# Reshaping a nanobody against bacterial thioredoxin

Our target is bacterial thioredoxin: MSVHETSDATFEQDTATGVALIDFWATWCGPCRMQSPVVEALDQEMGEQVGFHKLDVDANPNVAEQFQIMSIPTLMITKDGQVVDQLIGYHSKEQVAQLLKQYL

Our starting nanobody, numbered sequentially along the chain: QVQLVESGGGLVQAGDSLRLSCAASGRTDSVEAMGWFRQAPGKERERVASILVYDGSTDYADSVKGRFTISRDNAKRTLYLQMNTLKPEDTAVYYCAARDYSLRPYWGQGTQVTVSS

In silico complex, binder last:
């Protein structure tokens, strides 16, 4: 499965239940280009256990501001709609996988 | 803080060319991407073209591919947008933007481009 887009309009529903990871990114962001393949790989490995989403912060200003996302890329982890962790900057597949397993 | 100043806008006829310039100053050492955006009246601002500082890779909106070219000069403090074969639908305020790792880009004040038929 590919990483699903979420938006200001759909974010609450997309993250309401279970463990989710949200990739806050922008199209013209070099470090985001390095993070995206990691998130795609994690979705292929763990996508049945974790809901993987991406949110374009240039097109969707409200969620990023609501959760005080101050830089990109940032990965945010929610469990049952509640933020449980944030990873600021680039992180490896192994780092992210290990952290996600703590919340499953 | 990064300051961006656009120039080169104006009134032209369909089919003409125009070159926009953007001078960047201030704390430009952390800038990792630059781009041109545009906003027509009553429309949302849209990305026209972007360039990554690290490797020089470019990306373009489909509506301008083959007609517009983004570039930076050798001193890497000026961003350009070469606009060829201009159409009335290219009429907009064009903004220069720069991004470091912060959530929001730095924006210029904009320059008007008007293309008459």

Every structure and binding effect we discuss is a computed prediction, and none has been measured at the bench.

## Trial 1: A33S + L52R + Y101D + S102R

We begin with four changes to the binder. A33 rests against target W28, and L52 against target G30 and R33. Y101 touches target P31 and makes a backbone hydrogen bond with target I72, while S102 only grazes target M70, S71 and I72.

The predicted outcome for binding is a large decline. No reliable pose emerges, so we have no new contacts to inspect. An arginine at 52 might repel target R33, but we cannot single out one change among four. The starting design remains the incumbent, our best so far.

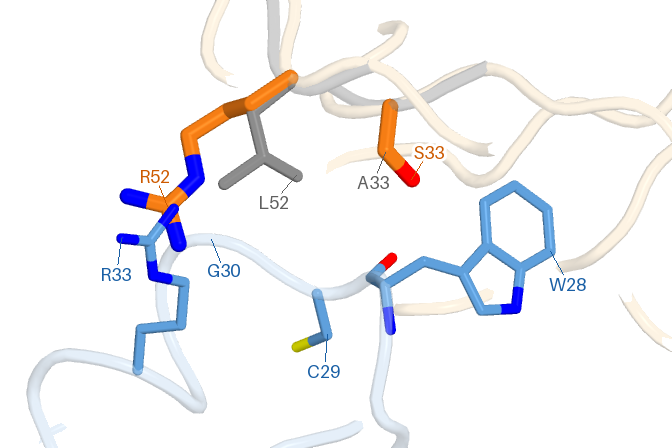
L52R and A33S, overlaid on the earlier pose near target W28, G30 and R33, with old side chains gray, new ones orange and target residues blue. Here and below, any dashes link polar atoms that lie close in one sampled model; the description keeps to bonds found in a majority of the models.

## Trial 2: R104D

Binder R104, in CDR3, lies against target P61 and hydrogen bonds to the backbone of target V57 and P61.

R104D on the target: probable impairment, by prediction. The model cannot place this variant with confidence. Aspartate is short and cannot donate hydrogen bonds to backbone carbonyls, and it may also be repelled by nearby target E65. We keep the arginine.

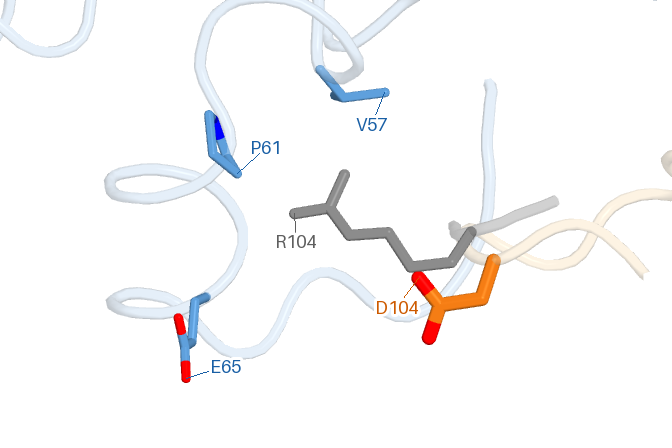
R104D beside target V57, P61 and E65.

## Trial 3: L103M

Next door, binder L103 nestles among target V57, A64, I69 and M70, and its backbone hydrogen bonds to that of M70.

As for L103M, the binder is predicted to bind worse, and its pose becomes uncertain. Methionine is also hydrophobic, so shape probably matters here: branched leucine may fill the patch better than a longer, floppier chain. Leucine stays.

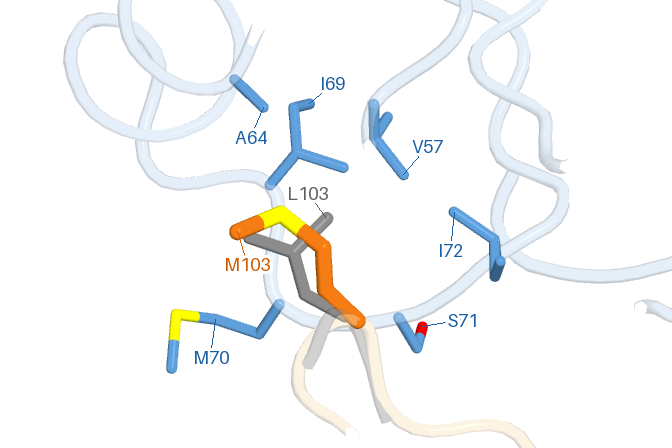
L103M among target V57, A64, I69 and M70.

## Trial 4: S50T

Now we move to CDR2, where binder S50 sits against target W28, and give it one more methyl group.

The predicted outcome is an improvement. T50 touches the same tryptophan and gains no new partner. The likely explanation is a snugger fit against the indole ring, with the hydroxyl preserved. The S50T design becomes the incumbent.

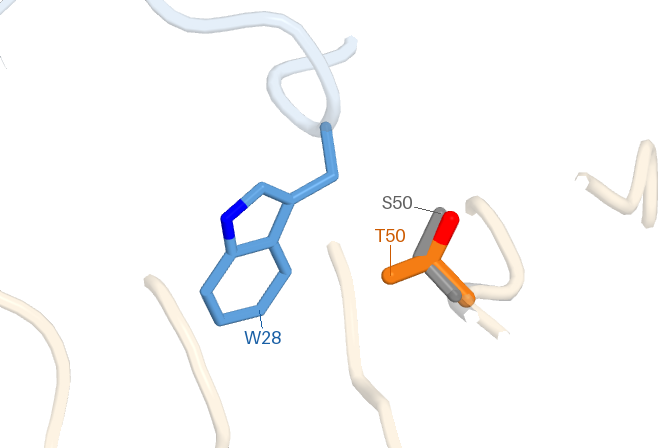
S50T against target W28.

## Trial 5: R99Q

Binder R99, in CDR3, does two jobs. It leans on target W28 and I72, and it forms a salt bridge with target D58.

For R99Q, the prediction is a probable impairment, and a large one. We get no dependable pose. Glutamine is shorter and neutral, so it cannot form the salt bridge and presumably covers less of the tryptophan. The incumbent stands.

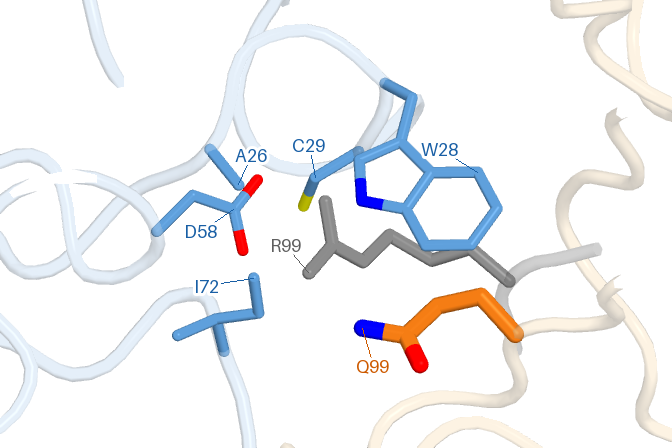
R99Q near target W28, D58 and I72.

## Trial 6: T50V + Y54L + S57K + R99N

Here binder T50 touches target W28, Y54 has no consistent partner, and S57 only brushes target R33. R99 holds target W28, I72 and D58, as we just saw.

With these changes, the binder is expected to bind far worse, and no convincing complex forms in the model. Losing R99 could be enough, given trial 5, although a lysine near target R33 may add repulsion. None of the four is carried forward.

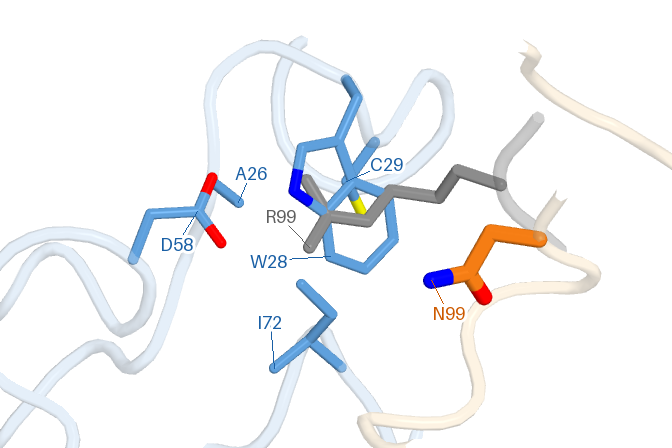
R99N near target W28, D58 and I72.

## Trial 7: G35N + T50N + A97V + R99Y

All four of these binder positions face target W28. G35 hardly reaches it, T50 and A97 sit against it, and R99 contacts it along with target I72 and D58.

The computed outcome is a steep decline, with no trustworthy pose. Three small residues grow at once, which may crowd the tryptophan, and tyrosine cannot supply the charge for D58. We cannot separate those effects, and we stay with the incumbent.

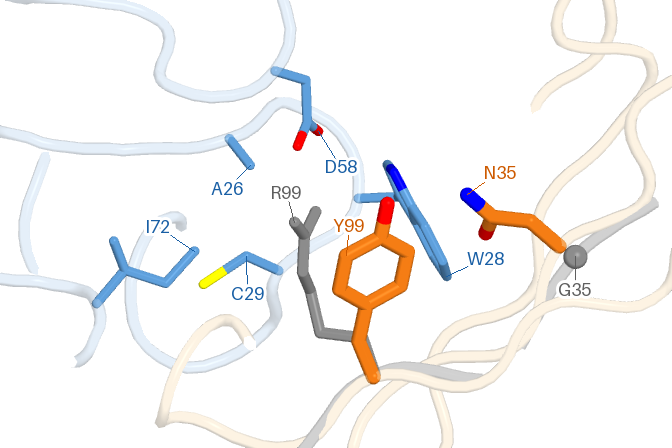
R99Y and G35N, overlaid on the earlier pose near target W28, D58 and I72.

## Trial 8: E32F + A33S + Y54F + P105R

Binder E32, in CDR1, lies against target C29 and P31 and hydrogen bonds to the backbone of target G30. A33 and P105 flank target W28, while Y54 makes no lasting contact.

This set on the target: probable severe impairment in the model. The placement is again unresolved. Phenylalanine cannot make glutamate's side-chain hydrogen bond, and the tryptophan's surroundings become more polar. Either could contribute, and we discard the set.

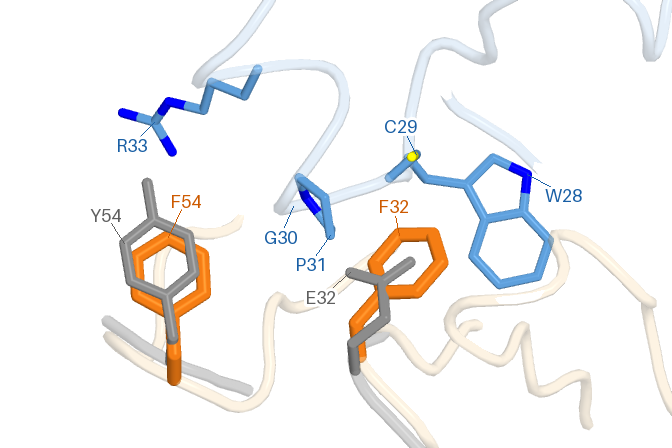
E32F and Y54F, overlaid on the earlier pose near target C29, G30, P31 and R33.

## Trial 9: Y101G

In the incumbent, binder Y101 engages the target only through its backbone hydrogen bond with I72. Glycine removes the whole side chain.

As for Y101G, the binder ends up with better predicted binding. The bond to I72 survives, although binder R104 loses its hydrogen bond to target V57. The contacts don't explain the gain; perhaps glycine lets the loop settle more comfortably. We carry G101 forward with T50.

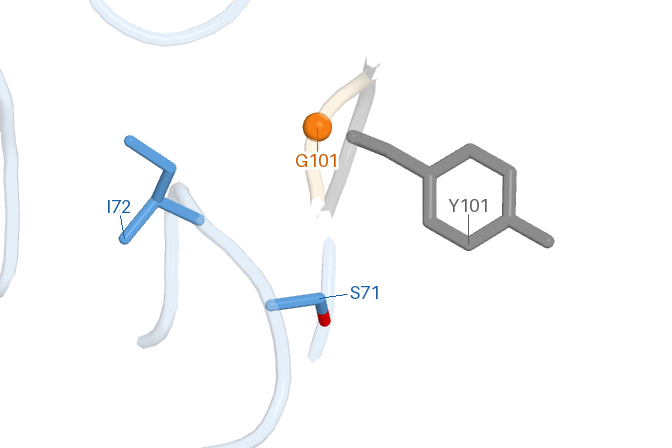
Y101G beside target S71 and I72.

## Trial 10: L52Y + Y54F + S57Q + A98V

In this incumbent, binder L52 touches target W28, G30 and R33, and S57 hydrogen bonds to R33. Y54 has no regular partner, and A98 skims target W28.

The predicted outcome for binding is an improvement. Y52 keeps leucine's contacts, adds target C29 and hydrogen bonds to the backbone of target T27. Q57 still bonds to R33, while F54 and V98 remain peripheral. Elsewhere, binder R99 gains contact with C29, and R104 gains hydrogen bonds to the backbone of target V57 and P61.

Tyrosine is an appealing explanation, since it offers a broad ring and a polar tip, but it is never tested alone. All four changes enter the incumbent.

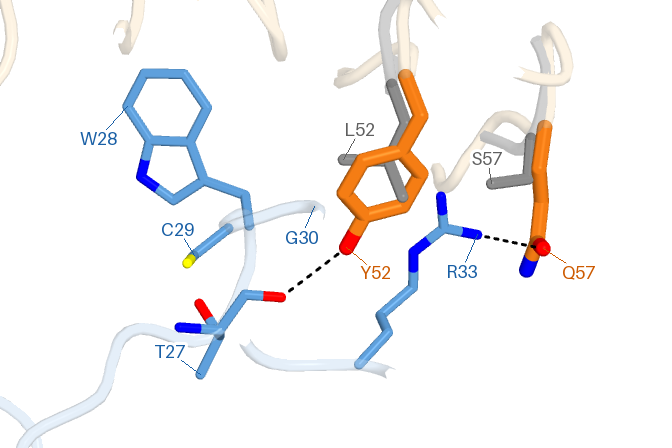
L52Y and S57Q near target T27, W28, C29, G30 and R33.

## Trial 11: V98L

Binder V98 makes only glancing contact with target W28, and leucine is one carbon larger.

V98L on the target: probable impairment, according to the prediction. L98 gets no better hold on the tryptophan, and binder E32 loses its hydrogen bond to target G30. The effect looks indirect, perhaps a nudge from the base of CDR3 to CDR1. We retain valine.

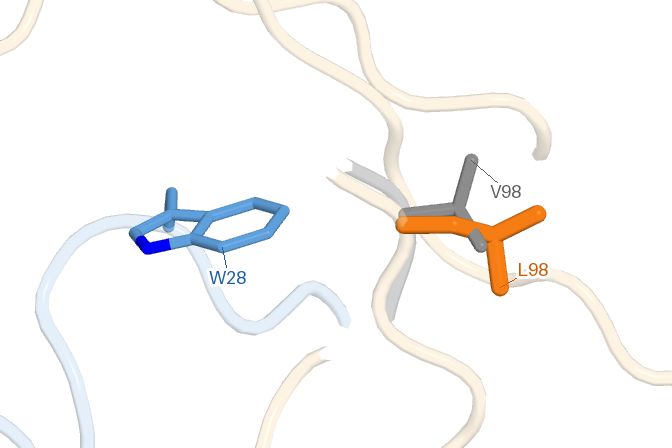
V98L near target W28.

## Trial 12: R99I

We return to binder R99, which now contacts target W28, C29 and I72 while pairing with D58. Isoleucine offers a purely hydrophobic side chain.

As for R99I, the binder is predicted to bind far worse, with no settled pose. Neither polar glutamine nor greasy isoleucine can stand in here, which suggests the site needs arginine's combination of reach and charge. R99 stays.

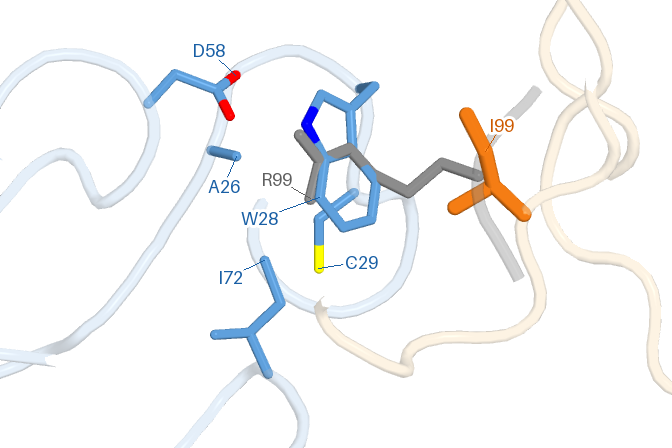
R99I near target W28, C29, D58 and I72.

## Trial 13: E32R

This change reverses the charge of binder E32, which touches target C29 and P31 and hydrogen bonds to the backbone of G30.

The modelled outcome is a large decline. R32 keeps only the contact with P31. Glutamate probably accepts its hydrogen bond from a backbone NH at the start of the target's helix, a place that generally suits negative charge. Arginine cannot do that, and neither could the phenylalanine of trial 8. We keep E32.

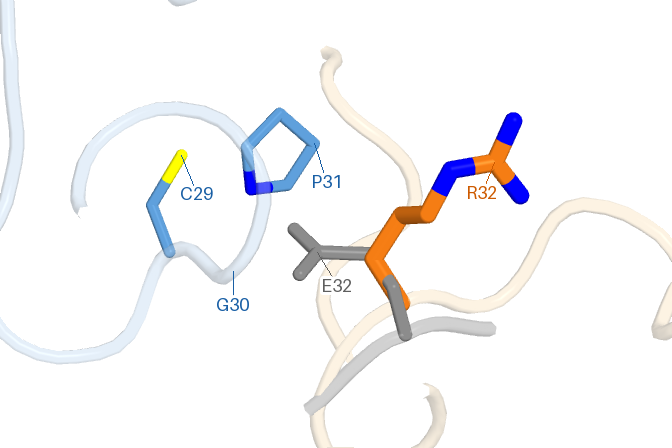
E32R beside target C29, G30 and P31.

## Trial 14: A33M

Binder A33 puts a single methyl group against target W28. Methionine reaches much farther.

For A33M, the computed verdict is probable impairment, and by a wide margin. M33 itself touches more, adding target C29 and G30. But look at its binder neighbors: E32 loses its bond to G30, and Y52 loses both its bond to target T27 and its contact with W28. The added bulk seems to displace better interactions, so alanine remains.

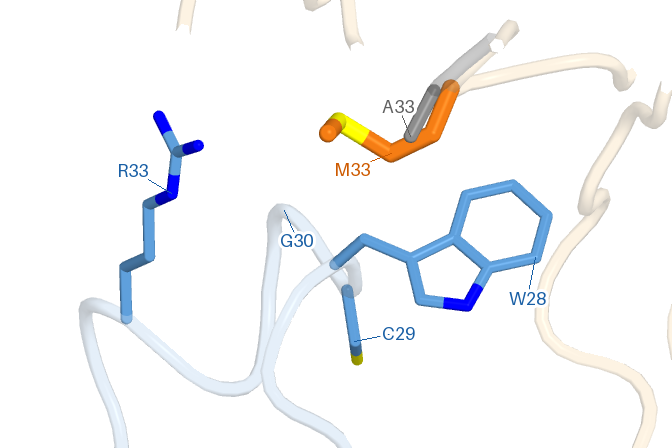
A33M near target W28, C29 and G30.

## Trial 15: A33P + Y52L + R99L + P105Y

Each of these binder residues touches target W28. Y52 also reaches target T27, C29, G30 and R33, and R99 reaches target C29, I72 and D58.

With this combination, predicted binding ends up far worse, and the model finds no credible pose. Removing R99 is a plausible cause by itself, so we learn little about the other three changes. The incumbent is unchanged.

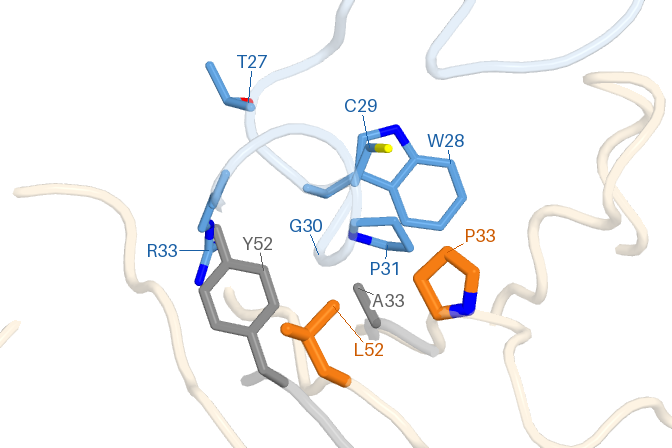
Y52L and A33P, overlaid on the earlier pose near target T27, W28, G30 and R33.

## Trial 16: S102W

Binder S102 lightly brushes target M70, S71 and I72. Tryptophan puts a large ring in its place.

The predicted outcome is a sharp decline. W102 does settle against M70, but binder R104 loses its hydrogen bonds to target V57 and P61, and binder E32 loses its bond to target G30. Accommodating the ring may shift the whole binder. We keep serine.

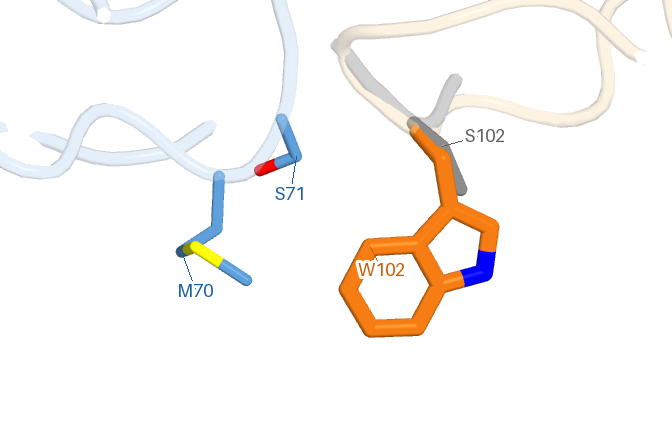
S102W beside target M70 and S71.

## What this target wants from a binder

Our best design comes from trial 10. It carries S50T + L52Y + Y54F + S57Q + A98V + Y101G and is predicted to bind far better than the start, with a confidently modelled interface.

Its sequence is: QVQLVESGGGLVQAGDSLRLSCAASGRTDSVEAMGWFRQAPGKERERVATIYVFDGQTDYADSVKGRFTISRDNAKRTLYLQMNTLKPEDTAVYYCAVRDGSLRPYWGQGTQVTVSS

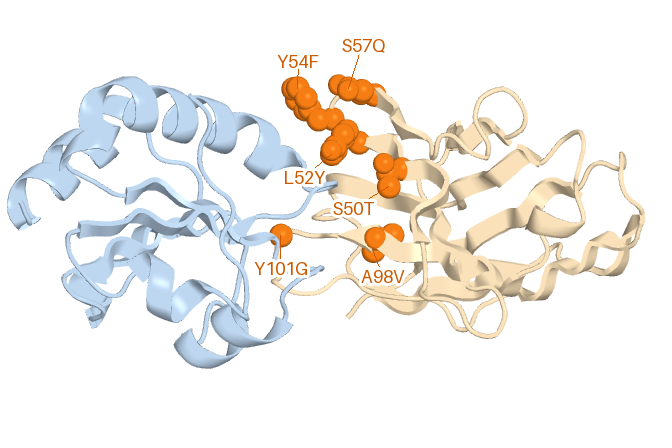
The final complex, with the target pale blue, the binder pale orange and the side chains that differ from the start as orange spheres.

Above all, the predictions favor a close fit around target W28, supplied by binder A33, F37, T50, Y52, A97, R99 and P105. They prefer a small residue at 33, threonine over serine at 50, and arginine at 99, where it also pairs with target D58.

Around that center, they favor polar groups matched to the target. Binder E32 bonds to the backbone of target G30, and Y52 to that of T27. Binder D55 and Q57 meet target R33 with a salt bridge and a hydrogen bond, though neither is tested alone.

Along CDR3, they favor glycine at 101 and leucine at 103, whose backbones bond to target I72 and M70, with the leucine resting on target V57 and A64. Arginine at 104 bonds to the backbone of target V57 and P61 and pairs with target E65.

Finally, the predictions argue against replacing R99, reversing the charge at binder 32 or 104, and adding bulk at 33 or 102 or beyond valine at 98. In these models, an extra contact is a poor trade when it costs the hydrogen bonds around it.